# Mutations in a minibinder against Pseudomonas S-adenosylmethionine decarboxylase proenzyme

The starting design is a helical minibinder of 65 residues that cannot be placed reliably on its target, the S-adenosylmethionine decarboxylase proenzyme of Pseudomonas. All structures and effects on binding described here come from computation, and none has been measured.

Target sequence: MNPNANAFFGRHTLGELYQIAPEKLNDLDALTQLLCAASAEAGATVCGTLTKRFEPQGATVLVMLEESHASFHTYPEHGALFLDIFTCGTTCDPVKAFDYICSNLGCDVRAMKIVERGATQASPHLPASHAAPVVRHQTESVDP

Starting design: SSYFEKLLEALKDMFNENKEEGKLTPKVLENLVSFALSFGELAAEEDPELGKAFVETAKDFKRKS

A model of the two together, with the target as the first chain:
């Protein structure tokens, strides 16, 4: 039987980035461009963006991807950015997007957590990837 | 935690601002609803009432558009 690993599957890559220069965390245009570029680095197609600036500072950026999404939420007062890159299937590489974002922001302290959604992890290993933690050992498979 | 609460606030503000500016196109509305529902599923894992709030917000977006 052809594997159903991609029949219905999504992955949230949740990131917390710290020690970022506050001016970068208030630059809504640059943040939007960065999230779009990082999403493309992960193999996703950008379909639209929505943004909100907060007073006295901080921003939220939402990027709609084909069948998924990505977001930034910034806390300039803490030098921090929280992100979520939700991707469908296994063809996207959210670790690559995470690394791209970190490199462009110049953050010194980071944390990452992966939350998987949908059908089973019949092949639970991730592609040979870098030091990003893998937080889920799935339960047993679910037949489609 | 506070991430999802701020995100919910941002979605509501984005809806209201786009509606007030006459920029609440069908595509923008569709995106806002999709964001609210998708994030609601994740938020519900931490706080079911917060997840419910996202779902109700998505319904409100459709109702008020």
């Amino acid at each position: 039987m052809n594997p159903n690993a991609n029949a219905f599957f999504g992955r949230h890559t949740l990131g917390e980035l710290y020690q970022i220069a506050p001016e970068k965390l208030n630059d809504l245009d640059a943040l939007t461009q960065l999230l779009c570029a990082a999403s493309a680095e992960a193999g996703a197609t950008v379909c639209g963006t929505l943004t909100k600036r907060f007073e006295p500072q901080g921003a939220t950026v939402l990027v709609m991807l084909e069948e998924s999404h990505a977001s930034f939420h910034t806390y300039p007062e803490h030098g921090a950015l929280f992100l979520d890159i939700f991707t469908c299937g296994t063809t996207c590489d959210p670790v690559k997007a995470f690394d791209y974002i970190c490199s462009n922001l110049g953050c010194d302290v980071r944390a990452m957590k992966i939350v998987e959604r949908g059908a089973t992890q019949a092949s639970p290993h991730l592609p040979a990837s870098h030091a990003a933690p893998v937080v889920r050992h799935q339960t047993e498979s679910v037949d489609p | 935690s506070s991430y999802f609460e701020k995100l919910l606030e941002a979605l509501k503000d984005m809806f209201n601002e786009n509606k007030e500016e006459g920029k609440l196109t069908p595509k923008v509305l569709e995106n806002l609803v999709s964001f609210a529902l998708s994030f609601g599923e994740l938020a519900a894992e931490e706080d079911p009432e917060l997840g419910k709030a996202f779902v109700e917000t998505a319904k409100d977006f459709k109702r008020k558009s």

Each mutant is built from, and compared with, the best design so far.

## N31I

If N31I is made, the binder is predicted to bind better, and this mutant becomes the best design so far. A defined pose emerges, with Ile31 in binder helix 2 resting against target Gly48, Thr49, Leu50, Leu62 and Met64. This largely nonpolar patch may accommodate isoleucine more readily than the amide of asparagine.

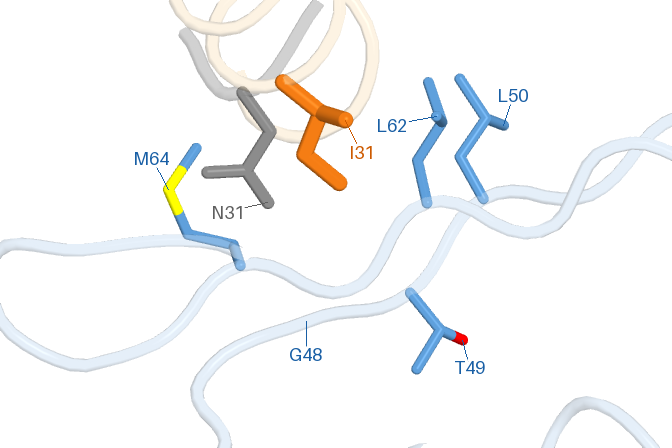
N31I, with the old side chain in gray, the new one in orange, and target Gly48, Thr49, Leu50, Leu62 and Met64 in blue. Throughout, dashed lines are the polar contacts of just the one model drawn; the text follows the consensus of the predictions, so the two can differ.

## L42G

Our calculations indicate that L42G disfavors complex formation, so it is not kept. Leu42, in binder helix 2, lies against target His12, whereas glycine only grazes target Arg117. The mutation probably sacrifices both side-chain packing and helix stability.

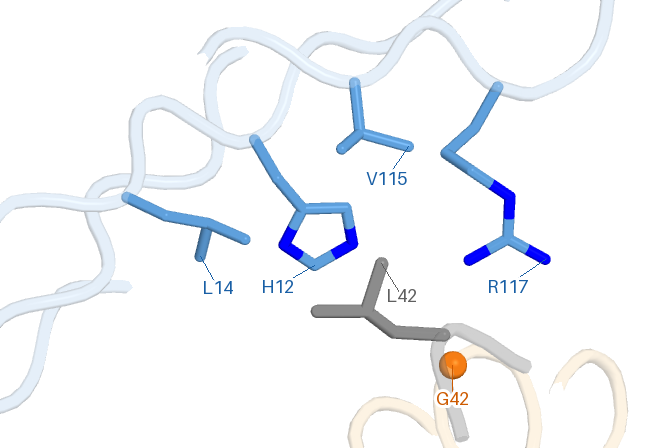
L42G beside target His12, Leu14, Val115 and Arg117.

## L11A

For the L11A mutant, predicted binding deteriorates, and leucine stays. Leu11, in binder helix 1, makes only marginal contact with target Leu62, yet with alanine the binder has no reliable placement. The leucine may support the binder's own fold, since so slight a contact hardly explains the loss.

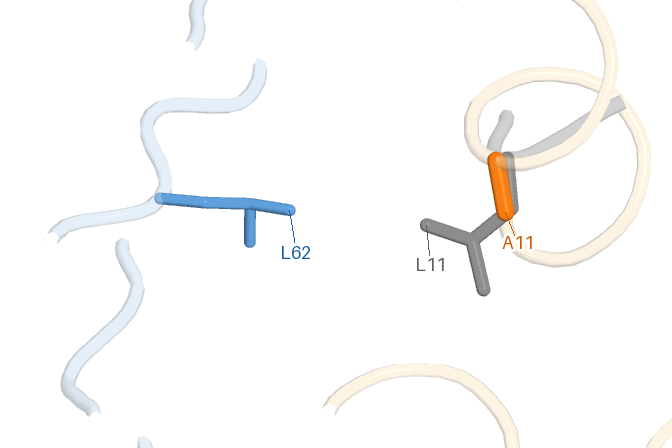
L11A beside target Leu62.

## N18L

Against the best design so far, N18L is computed to bind worse and is dropped. Asn18, in binder helix 1, just reaches target Leu50. Leucine packs more fully there, but binder Ile31 loses target Leu62, which suggests that the added contact comes at the expense of neighboring packing.

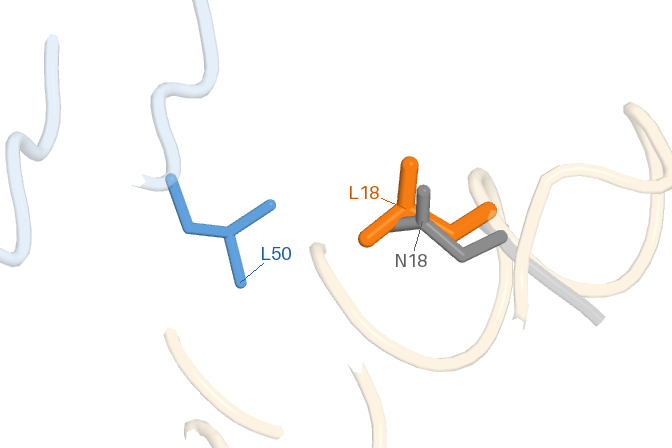
N18L beside target Leu50.

## K6I

With K6I, the binder is expected to bind about equally well, and the mutation is not adopted. Lys6, in binder helix 1, rests on target Tyr75, which isoleucine only brushes. Binder Glu30 gains contact with target Met64, possibly offsetting that loss.

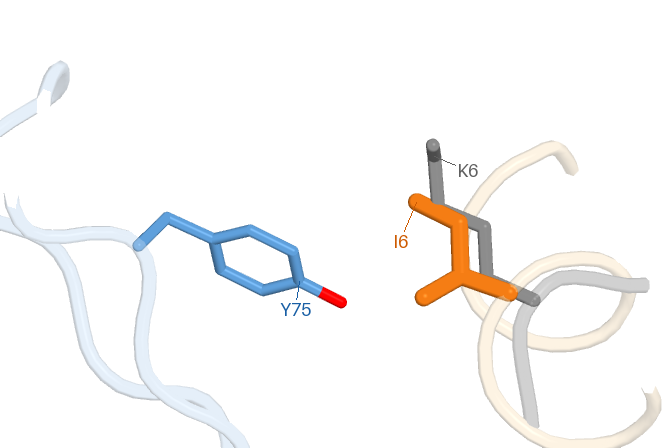
K6I beside target Tyr75.

## E41W

Our calculations indicate that E41W is roughly neutral toward complex formation, so glutamate stays. Glu41, in binder helix 2, forms a salt bridge with target Arg117. Tryptophan instead lies across target His12, Val115 and Arg117, while binder Glu30 picks up target Met64. The new packing appears to be worth about as much as the charge pair it replaces.

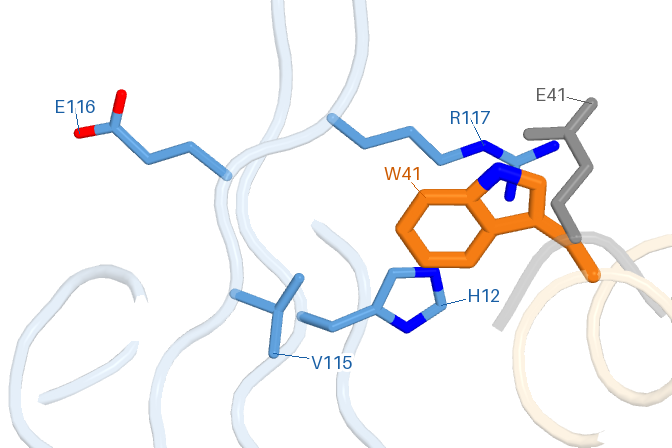
E41W beside target His12, Val115, Glu116 and Arg117.

## S34M

For the S34M mutant, modelled binding persists essentially unchanged, and the mutation is set aside. Ser34, in binder helix 2, scarcely meets target Met64, whereas methionine packs against both it and target His69. Binder Glu30 also reaches target Met64, and binder Glu41 gains a backbone hydrogen bond to target Arg117. The contacts do not explain why these additions bring no benefit.

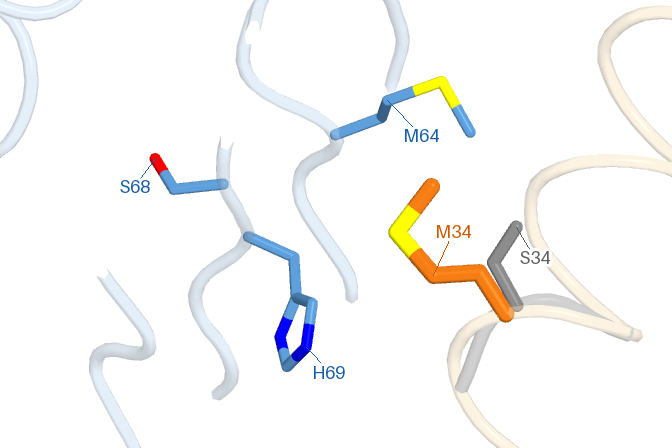
S34M beside target Met64, Ser68 and His69.

## K6D

Relative to the best design so far, K6D is predicted to bind far better, and it is carried forward with N31I. Where binder Lys6 packs against target Tyr75, aspartate forms a hydrogen bond to it. A carboxylate is a good acceptor for a tyrosine hydroxyl. Because isoleucine also removes the positive charge but brings no gain, the new polar interaction is the likelier cause.

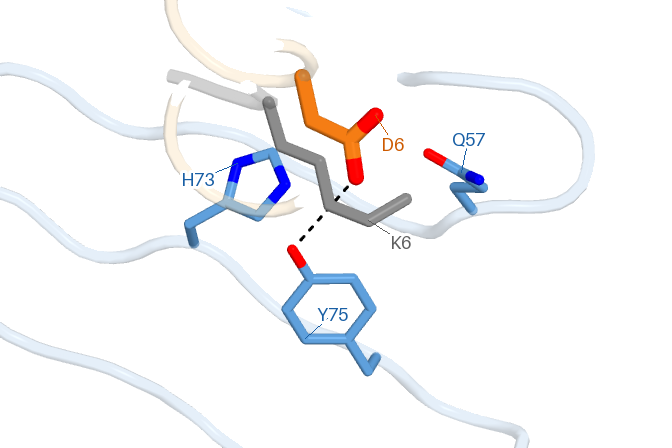
K6D beside target Gln57, His73 and Tyr75.

## F39Q

If F39Q is made, the binder is predicted to bind far worse, so phenylalanine is retained. Phe39, in binder helix 2, sits against target Leu62. Glutamine instead hydrogen-bonds to target Asp84, and the binder shifts on the target. That bond apparently cannot make up for the loss of a large nonpolar ring.

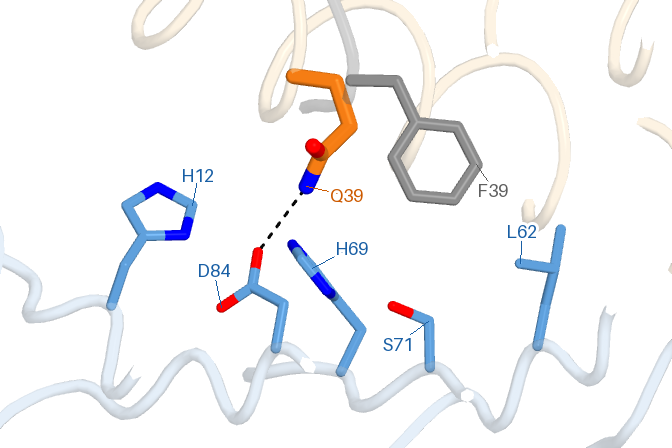
F39Q beside target His12, Leu62, His69, Ser71 and Asp84.

## I31S

Our calculations indicate that I31S has little effect on complex formation, and the best design so far stands. Of the target patch covered by binder Ile31, serine retains only Met64. Binder Phe35 loses target Val63 and Ala70, while binder Asp6 gains target His73. A large hydrophobic residue at position 31 thus seems dispensable, at least with Asp6 present, and the earlier gain from N31I may partly reflect the removal of asparagine.

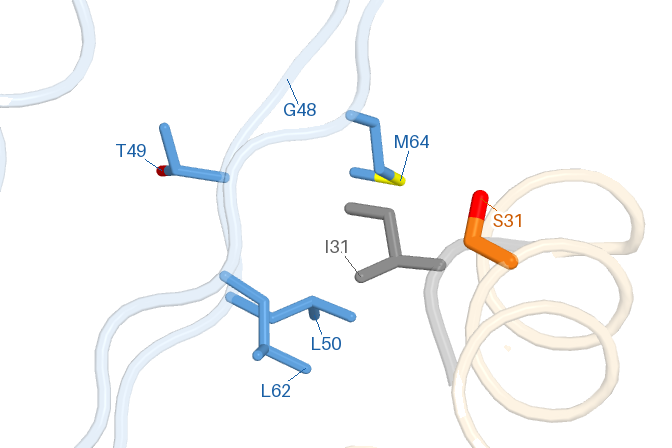
I31S beside target Gly48, Thr49, Leu50, Leu62 and Met64.

## F39M

For the F39M mutant, predicted binding deteriorates sharply, and the mutation is discarded. Methionine contacts target Asp84 rather than the target Leu62 met by phenylalanine, and binder Leu7 loses target His73. Since polar and nonpolar flexible side chains both fare badly, this site probably depends on the flat, rigid shape of the ring.

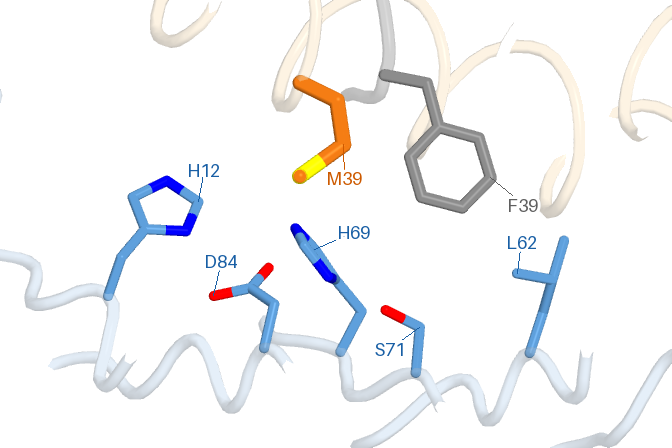
F39M beside target His12, Leu62, His69, Ser71 and Asp84.

## L32H

Compared with the best design so far, L32H is computed to bind far worse and is not kept. Leu32, in binder helix 2, packs against target Leu50, and with histidine the pose becomes uncertain. A polar imidazole is presumably a poor substitute in this contact between aliphatic side chains.

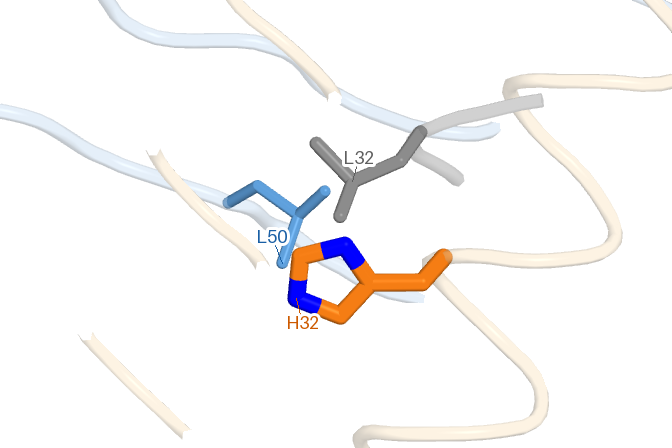
L32H beside target Leu50.

## M14I+I31F

If M14I+I31F is introduced, the binder is expected to bind better, and both mutations join K6D in the best design so far. In binder helix 1, Ile14 keeps the methionine's contacts with target Leu50, Thr51, Lys52 and Leu62 but gives up Thr60. Binder Phe31 retains target Leu50, Leu62 and Met64 while exchanging Gly48 and Thr49 for Val63 and His69.

The binder also repositions. Its Asp6 meets target His73, its Phe39 meets target Asp84, and its Ser38 hydrogen-bonds to target His12. Meanwhile, binder Leu7 leaves target His73, and binder Phe35 leaves target Val63 and Ala70. The gain may reflect a better overall fit to the target's strands, but neither mutation can be credited alone.

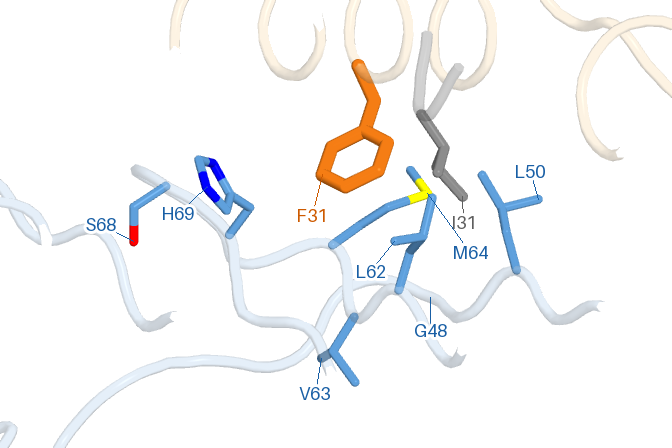
I31F beside target Gly48, Leu50, Leu62, Val63, Met64, Ser68 and His69.

## S38N

Our calculations indicate that S38N is about neutral toward complex formation, so serine remains. In binder helix 2, the hydrogen bond from Ser38 to target His12 gives way to one from asparagine to target His69. Asparagine also contacts target Phe86, and binder Phe39 gains target His69. The two arrangements appear comparable.

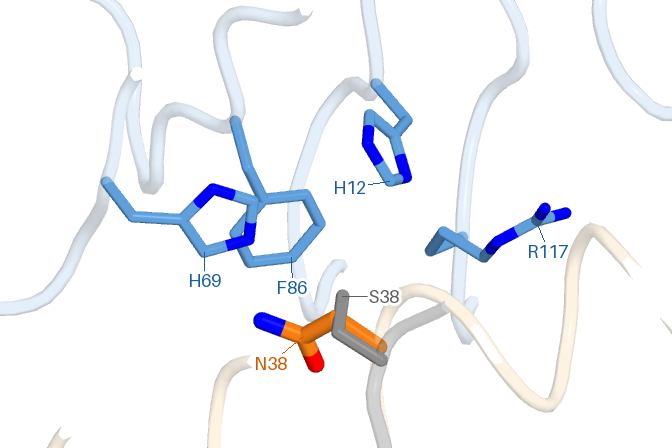
S38N beside target His12, His69, Phe86 and Arg117.

## I14S

For the I14S mutant, modelled binding deteriorates greatly, and isoleucine is kept. Binder Ile14 covers target Leu50, Thr51, Lys52 and Leu62, whereas the serine mutant cannot be placed with confidence. Methionine and isoleucine both fit here, so the site probably needs nonpolar bulk that serine lacks.

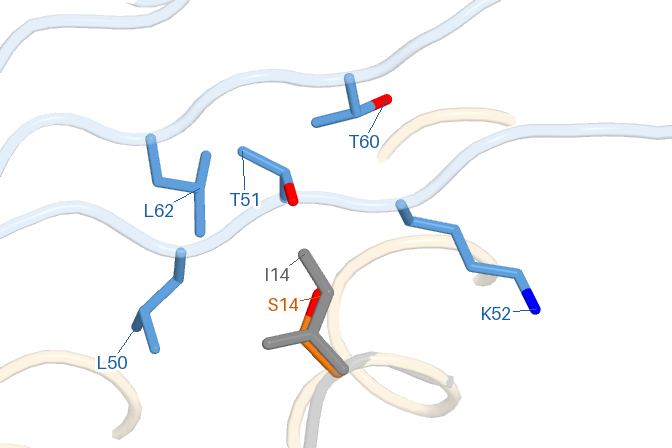
I14S, laid onto the earlier design's pose, beside target Leu50, Thr51, Lys52, Thr60 and Leu62.

## K27L

Set against the best design so far, K27L is roughly equivalent in predicted binding and is not adopted. Lys27, in binder helix 2, leans on target Met64, while leucine makes no consistent contact with the target. The lysine's contact therefore seems to contribute little.

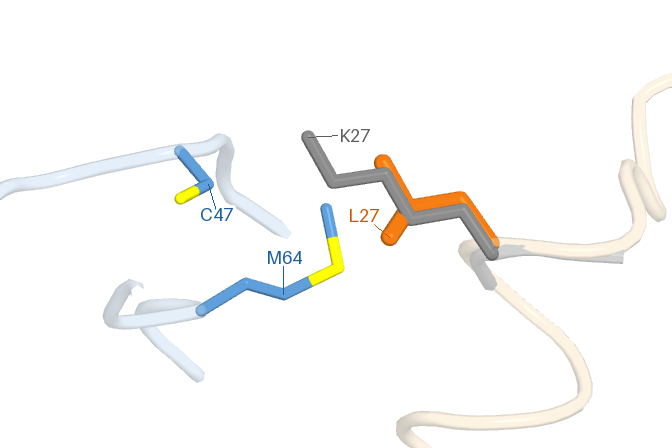
K27L beside target Cys47 and Met64.

## K6D+M14I+N31F and the preferences of the target

The best design overall differs from the start by K6D+M14I+N31F. It is predicted to bind far better than the starting design, through a confidently modelled interface.

Final design: SSYFEDLLEALKDIFNENKEEGKLTPKVLEFLVSFALSFGELAAEEDPELGKAFVETAKDFKRKS

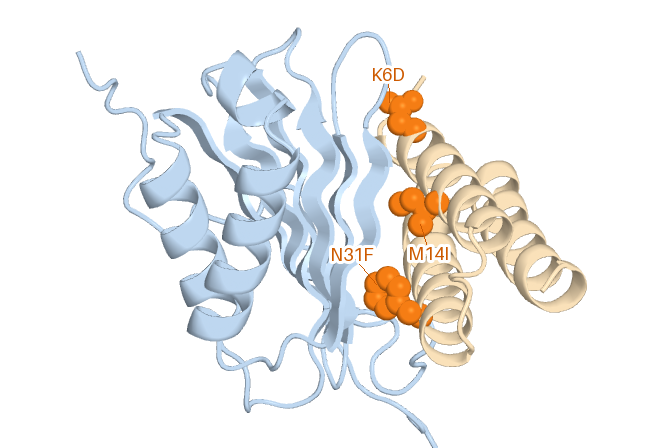
The final complex, with the target in pale blue, the binder in pale orange, and the side chains changed by K6D+M14I+N31F as orange spheres.

The predictions favor two helices laid across the target's strands, with nonpolar side chains covering target Leu50 and Leu62. On the binder, this means a bulky hydrophobic residue at position 14, leucine at 32 and 42, and phenylalanine at 39, whose ring finally rests against target His12 and Asp84. Binder Leu11 is also worth keeping, perhaps for the fold. Phe31 is favored in combination with Ile14, although position 31 tolerates serine in an earlier background.

The most rewarding polar mutation places aspartate at binder position 6, within hydrogen-bonding reach of target Tyr75. The final model also shows binder Tyr3 against target His73 and Phe82, binder Phe35 against target Leu62, His69 and Ser71, and a salt bridge from binder Glu17 to target Lys52, though no mutation probes these three binder positions. Positions 27, 34, 38 and 41 each accept the replacement tried, without benefit.

The predictions argue against shrinking binder residues 11, 14 or 42, putting polar side chains at 14, 32 or 39, replacing the ring at 39 even with methionine, or introducing leucine at 18. They favor preserving well-fitted hydrophobic packing over simply adding contacts.